# Shaping a nanobody against a DUF7344 protein

Let's begin with a histidine. It sat on a helix of our target, a DUF7344 domain-containing protein from Haloterrigena, and its ring offered a nanobody both a flat face to rest against and nitrogens for hydrogen bonding. Everything I say about structures and binding comes from computed predictions, with nothing measured.

The target sequence: MEKNGDGSRNGGSQNRTATPSDAVDGARPDLDDHLRLLCERRRRYALYLMRERNAEELSVLARRVAAELAETTPDAVDETRRAEIETLFVHVDIPMLETANVVSHDRRIETLSLEDLPESLETALDACAAIDGIGLGDGKTSEETPNDPD

The starting nanobody: DVQLVESGGGLVQAGGSLRLSCAASGFTFGDYYMYWGRQAPGKGREWVSGISPDGDYTYYASSVKGRFTISRDNAKNTLYLQMNNLKPEDTALYYCATLKISPDGTSIESTYWGQGTQVTVSS

Here is the predicted structure of the unmutated complex.
Amino acid sequence: MEKNGDGSRNGGSQNRTATPSDAVDGARPDLDDHLRLLCERRRRYALYLMRERNAEELSVLARRVAAELAETTPDAVDETRRAEIETLFVHVDIPMLETANVVSHDRRIETLSLEDLPESLETALDACAAIDGIGLGDGKTSEETPNDPD
Amino acid sequence: DVQLVESGGGLVQAGGSLRLSCAASGFTFGDYYMYWGRQAPGKGREWVSGISPDGDYTYYASSVKGRFTISRDNAKNTLYLQMNNLKPEDTALYYCATLKISPDGTSIESTYWGQGTQVTVSS
């Protein structure tokens, strides 16, 4: 495993001061790395939406996430706001998620694809969705998640 | 005000190495995620590598993973990119950058990037 981030599950988009390094005298569990990925609402909502579809054009995902963050519909999101979320995705979130092998980014067609998630990340994401009050998507015939969140 | 100044670029043969530096001022450097991007002729900007504020986490584009190493020295307000085994496709203008993100994480308050330093890899 290379030290360049895939083994370390690097996070870095927020000015977090509470690092797990205070407890680093032993091996750090994957959970700490996964929780770092989930510390940002923007990333959580992107992952919730991507679990409904395994691949999505980046501009469409940005619009959908912007809509969720503003509690509105995608059609109500103006282009400036969509572009802002996409900028955050490209420069902050996708690097973190790709390094953790959670997504892959095809820059030729600007498509983001969800990888097979490790069980610990799936479990943490489900817990976050319940707390965020997300019904796990739009209720279309997309892949159904466990019905734990109500 | 915020300044980011890159240095260390140049002409190098394929297989060679370069180390880029980015001197930062005008903000609390150690509080910010920093990244390197690059722009090749006729192409859009490409994110290359990023590093967490404390330096504990590093991130790489697949095209450079294993060859490039990002690091930072928060005491010197400096970001680095060590580039090994350079290839002609690494030829680009390299720039360091950061984003100031709102406290709720939903918007960009400011975007900063430097002028860049040219890296040219000849075969």

Residues are numbered sequentially along each chain, without an antibody numbering scheme. At the start, that histidine, target His91, met Tyr33 and Tyr35 of the binder's CDR1. Framework Trp47 and CDR2 Tyr59 lay against target Pro95, while CDR3 reached target Arg42, Leu69 and the helix from Arg81 to Leu88. A script chose the changes, making each step on the best design so far, which I'll call the reference.

## Step 1: D31E/P53T

Relative to the reference, D31E/P53T was predicted to bind worse. Neither Asp31 in CDR1 nor Pro53 in CDR2 had held a steady contact with the target, and the variant could not be placed reliably, so contacts did not explain the loss.

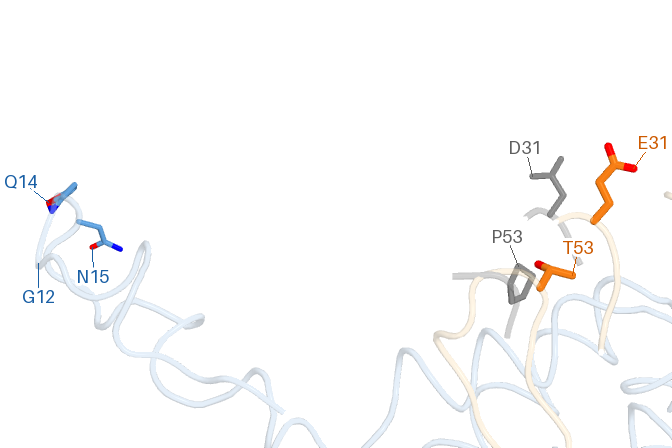
D31E/P53T, with old side chains in gray, new ones in orange, and target Gly12, Gln14 and Asn15 in blue. Only one of the repeated predictions is pictured each time, with dashes for its possible hydrogen bonds; a bond that most other predictions lack is treated as absent in the text.

## Step 2: P53W

Here P53W was examined, and modelled binding was greatly diminished. Again no trustworthy pose emerged. Proline restricts the backbone, so one possibility was that binder Pro53 held CDR2 in a shape that neither threonine nor tryptophan preserved.

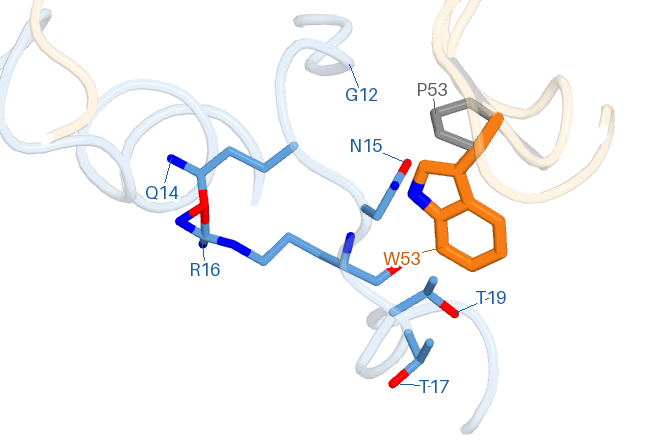
P53W laid onto the earlier design's pose, near target Gln14, Asn15 and Arg16.

## Step 3: D31F/Y57Q

D31F/Y57Q seemed to hurt predicted binding. CDR2 Tyr57 had leaned on target Arg36, and the variant's position was uncertain. An aromatic ring suits arginine's flat, charged end, so losing it may have mattered, though I couldn't separate that from the new phenylalanine at binder position 31.

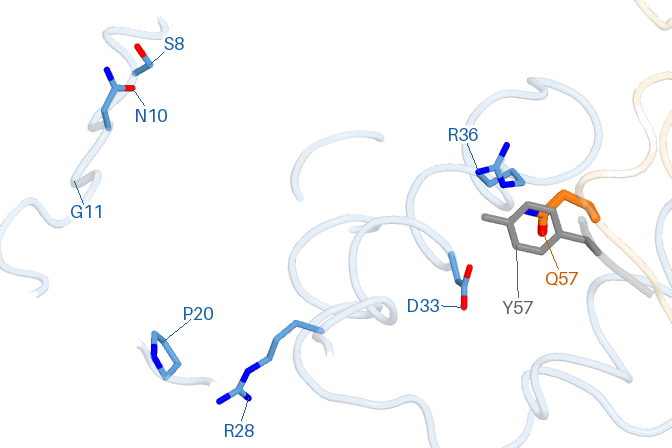
Y57Q, with target residues including Arg28, Asp33 and Arg36.

## Step 4: D31E/T106F

Here's what D31E/T106F did to this binder: it sharply lowered the expected affinity. CDR3 Thr106 had touched target Leu69 and made a backbone hydrogen bond to target Arg81. With no dependable pose afterward, I couldn't assign the loss to either change.

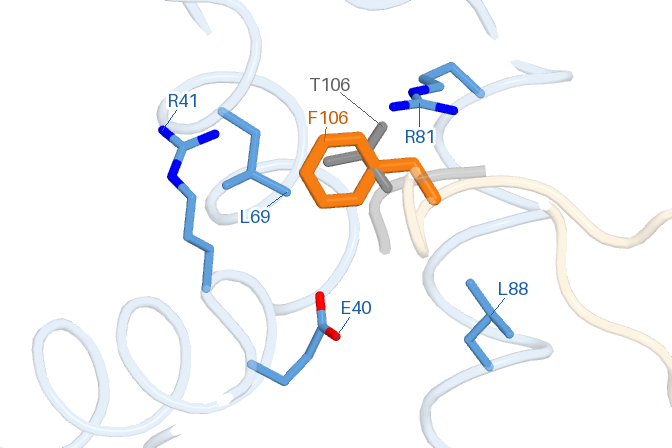
T106F among target Arg41, Leu69, Arg81 and Leu88.

## Step 5: Y33T/Y35N

If I had to sum up the prediction for Y33T/Y35N, it'd be far worse. Both binder tyrosines had rested against target His91, with Tyr33 hydrogen bonding to its backbone and Tyr35 to its side chain. The variant found no convincing placement, perhaps because two small polar residues could not cover the histidine as the rings had.

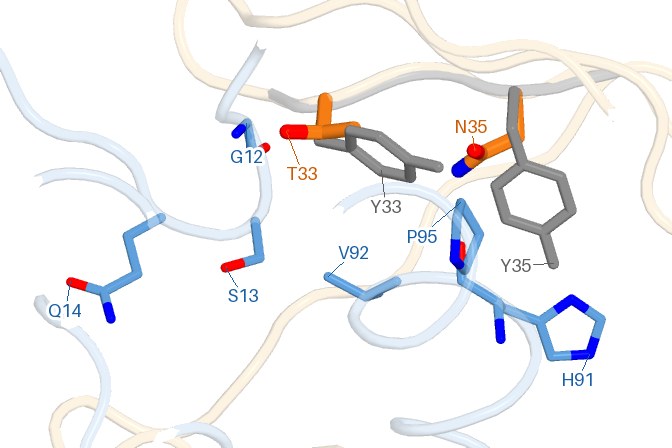
Y33T/Y35N laid onto the earlier design's pose, beside target His91, Val92 and Pro95.

## Step 6: S52E

Once S52E was made, computed recognition of the target improved. Ser52 in CDR2 had lacked a steady partner, whereas glutamate, longer and negatively charged, formed a salt bridge with target Arg36. The pose shifted too, but that charge pair was the likeliest explanation. This design became the reference, carrying Glu52 forward.

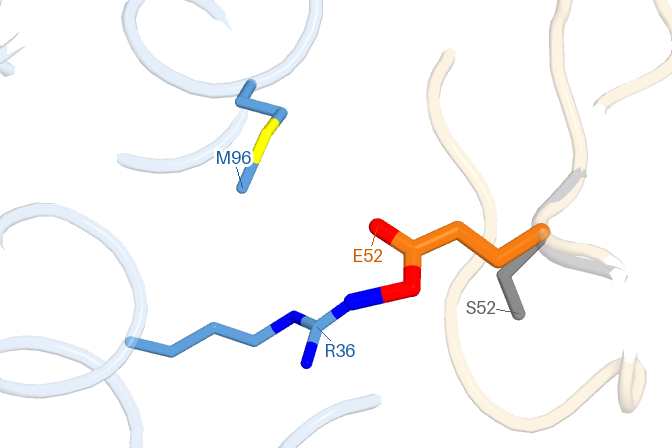
S52E with target Arg36 and Met96, the old binder laid onto the new pose.

## Step 7: Y35W

Against the new reference, Y35W was predicted to bind about the same. In a shifted pose, tryptophan still lay against target His91 but lacked tyrosine's hydrogen bond. That suggested an aromatic surface mattered more here than the hydroxyl. The reference kept Tyr35.

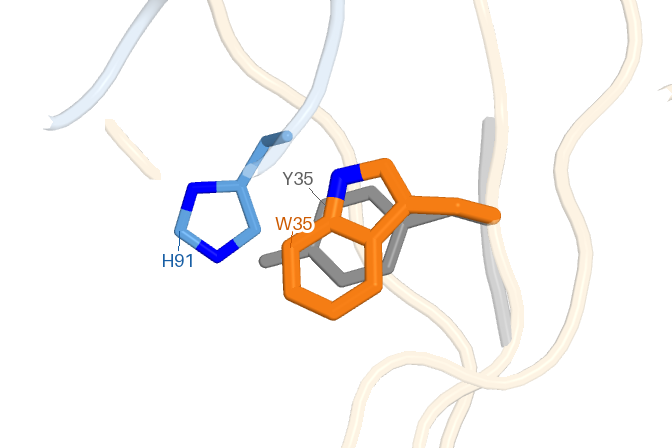
Y35W beside target His91.

## Step 8: L99Y/I101V

When L99Y/I101V was examined, modelled binding was diminished. In CDR3, Leu99 had touched target His91; tyrosine kept that contact, added a hydrogen bond to it and reached target Thr87. Binder Val101 met target Leu88, as isoleucine had.

However, the binder moved, and its Tyr33 and Tyr35 both lost their hydrogen bonds to the histidine. The new tyrosine may have competed with them, although the shorter valine could also have contributed.

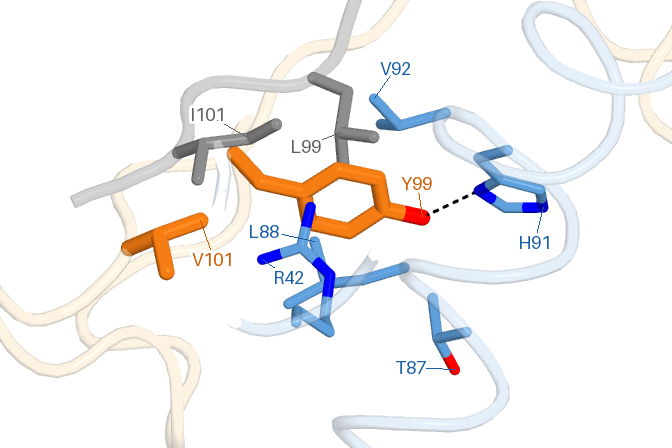
L99Y/I101V with target Thr87, Leu88 and His91.

## Step 9: S107N

S107N appeared to hurt binding in the prediction. CDR3 Ser107 had only grazed target Arg81, Glu84 and Leu88, while asparagine hydrogen bonded to that arginine in an altered pose. The contacts left the loss unexplained, but remember that a polar group must give up bonds to water to make one at an interface.

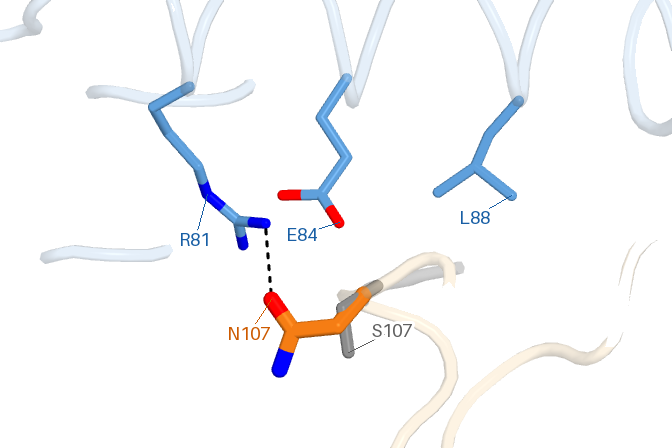
S107N near target Arg81, Glu84 and Leu88.

## Step 10: T58Y/T106Y

What did T58Y/T106Y do? It lowered the expected affinity. CDR2 Thr58 had brushed target Thr99, and its replacement met target Asp6. Binder Tyr106 kept the backbone bond to target Arg81, lay against target Leu69 and Arg41, and hydrogen bonded to the latter. Meanwhile the pose moved and binder Ile108 lost its backbone bond to target Glu84. The added contacts apparently did not pay for the rearrangement.

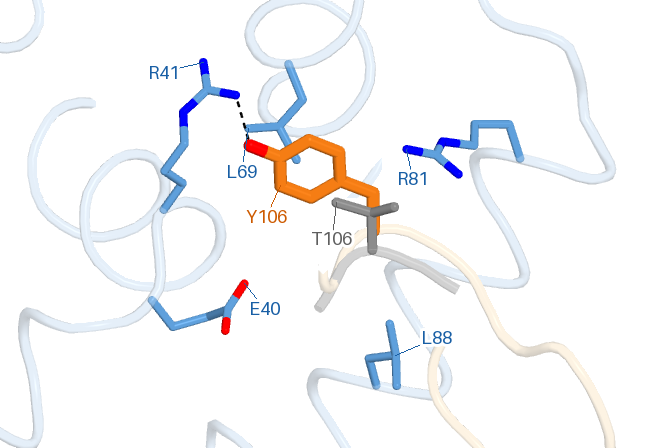
T106Y with target Arg41, Leu69 and Arg81.

## Step 11: T106F

In a word, the prediction for T106F was neutral. Phenylalanine rested on target Leu69, and as the binder shifted, its backbone bonds from position 106 to target Arg81 and from Ile108 to target Glu84 disappeared. Binder Tyr57 gained a hydrogen bond to target Asp33. Gains and losses seemed roughly to cancel, and the reference kept Thr106.

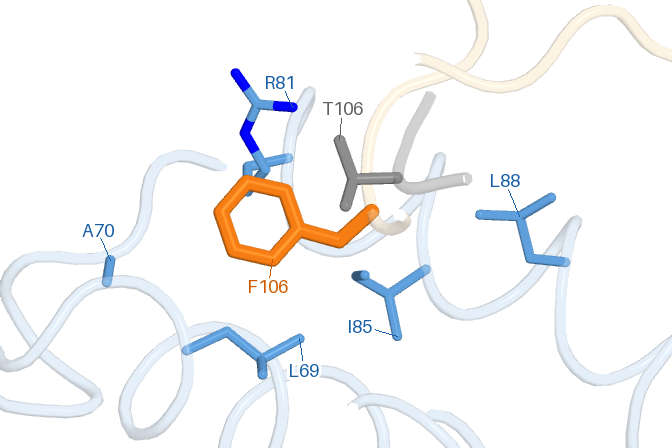
T106F beside target Leu69, Arg81 and Ile85.

## Step 12: Y35V

With Y35V made, computed recognition deteriorated badly. Binder Tyr35 had pressed against target His91 and hydrogen bonded to it; with valine, there was no reliable pose. Since tryptophan had been tolerated without that bond, I inferred that the missing ring was the problem.

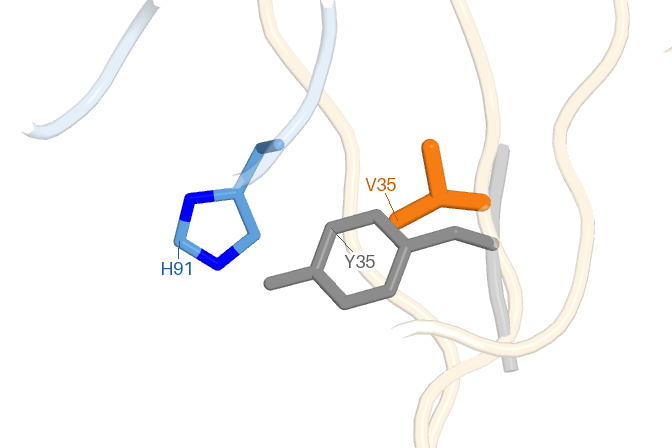
Y35V next to target His91.

## Step 13: E52S/T106S

Relative to the reference, E52S/T106S was predicted to bind far worse. It removed the glutamate that paired with target Arg36 and trimmed binder Thr106, whose backbone had bonded to target Arg81. The complex could no longer be modelled with confidence. Losing the salt bridge was a plausible cause, though both changes may have played a part.

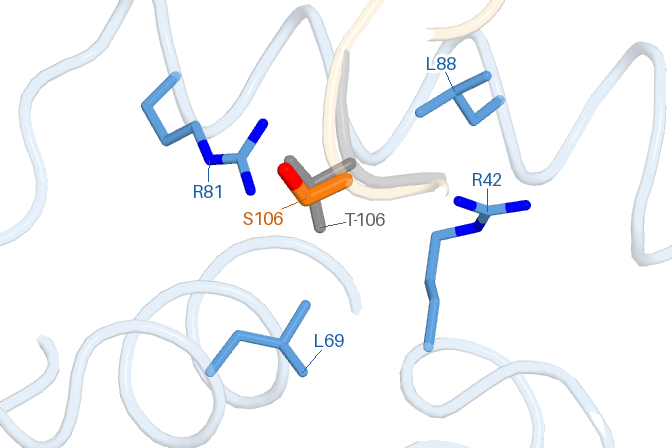
T106S with target Arg42, Leu69, Arg81 and Leu88.

## Step 14: Y33K

Next Y33K was examined, and modelled binding fell steeply. Binder Tyr33 had hydrogen bonded to the backbone of target His91, while lysine held no lasting contact. The pose changed, and binder Tyr35 lost its bond to the histidine as well. A flexible, charged chain seemed a poor substitute for a rigid ring holding a hydroxyl in place.

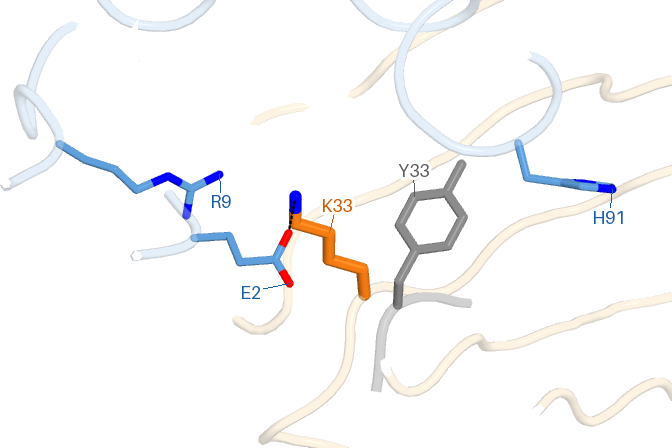
Y33K with target Glu2, Arg9 and His91.

## Step 15: Y35F/L99Y

Y35F/L99Y seemed to help predicted binding. Binder Phe35 kept a ring against target His91 while giving up the hydrogen bond. Binder Tyr99 now bonded to that histidine and, beyond leucine's old contact with it, covered target Thr87 and Leu88. In the shifted pose, binder Tyr33 reached target Met96 and binder Tyr57 bonded to target Asp33, although binder Ile108 lost its backbone bond to target Glu84.

Why did this differ from L99Y/I101V? Perhaps removing the hydroxyl at position 35 made room for the one at 99, but this design also retained Ile101, so the comparison wasn't clean. Both changes joined Glu52 in the new reference.

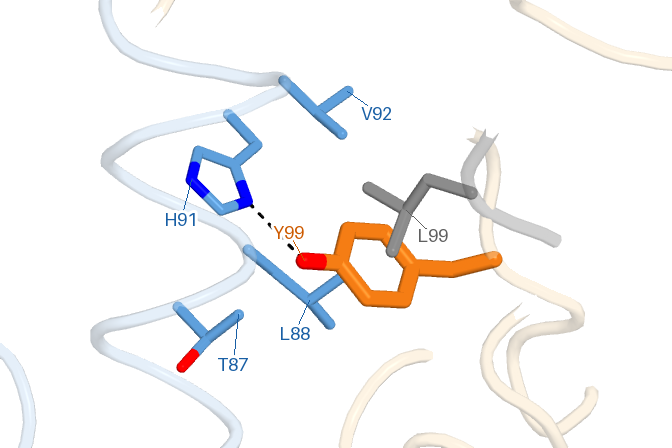
L99Y against target Thr87, Leu88, His91 and Val92.

## Step 16: F35Y/T106V

Here's what F35Y/T106V did: it greatly lowered the expected affinity. The binder's restored Tyr35 touched target His91, as phenylalanine had, without regaining its hydrogen bond. Binder Val106 kept threonine's contact with target Leu69 and added target Arg81 and Ile85. As the binder moved, its Tyr33 left target Met96 and its Trp47 lost a hydrogen bond to the histidine's backbone. That fitted the idea that tyrosines at 35 and 99 interfered with each other, though valine could have shared the blame.

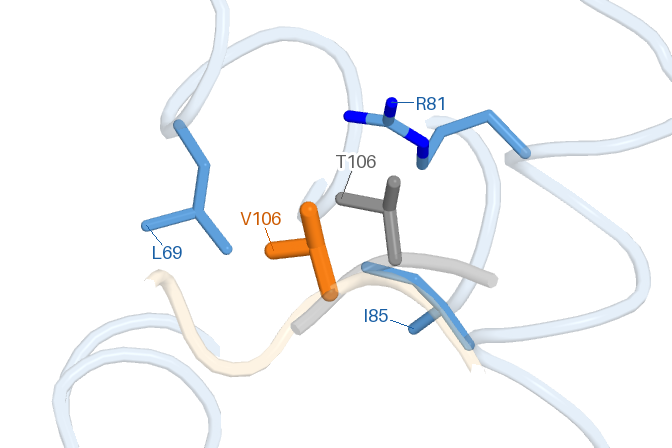
T106V with target Leu69, Arg81 and Ile85, the old binder laid onto the new pose.

## The design with Y35F/S52E/L99Y

The best design overall came from step 15. It was predicted to bind far better than the start, with moderate confidence in its modelled interface.

Its sequence: DVQLVESGGGLVQAGGSLRLSCAASGFTFGDYYMFWGRQAPGKGREWVSGIEPDGDYTYYASSVKGRFTISRDNAKNTLYLQMNNLKPEDTALYYCATYKISPDGTSIESTYWGQGTQVTVSS

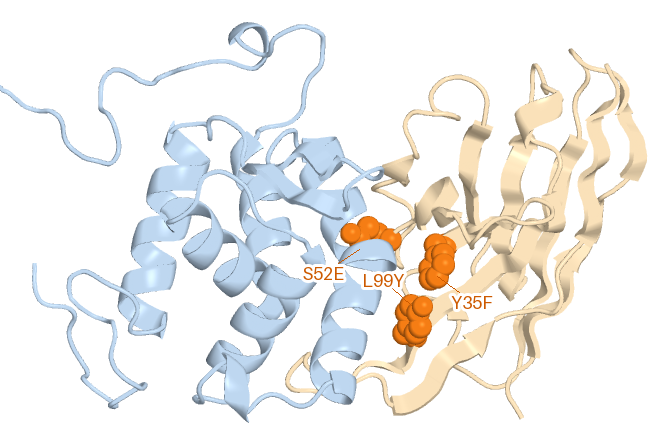
The whole final complex, with the target pale blue, the binder pale orange and the Y35F/S52E/L99Y side chains as orange spheres.

So what did this target want? The predictions favored aromatic residues around target His91: binder Tyr33 and Trp47 bonding to its backbone, Phe35 lying against it, and Tyr99 bonding to its side chain. They also favored a negative charge at binder position 52, facing target Arg36.

Around that core, the favored design kept Tyr57 against target Asp33 and Arg36, and Tyr59 over target Pro95, Met96 and Thr99. Its hydrophobic Ile101 and Ile108 covered target Leu88, and its Gly105 backbone bonded to target Arg42.

The predictions argued against giving up the binder's rings at 33 or 35, replacing its Pro53, putting asparagine at 107 and, more tentatively, pairing tyrosines at 35 and 99. No design with extra bulk at binder position 106 improved predicted binding, even when it made new contacts.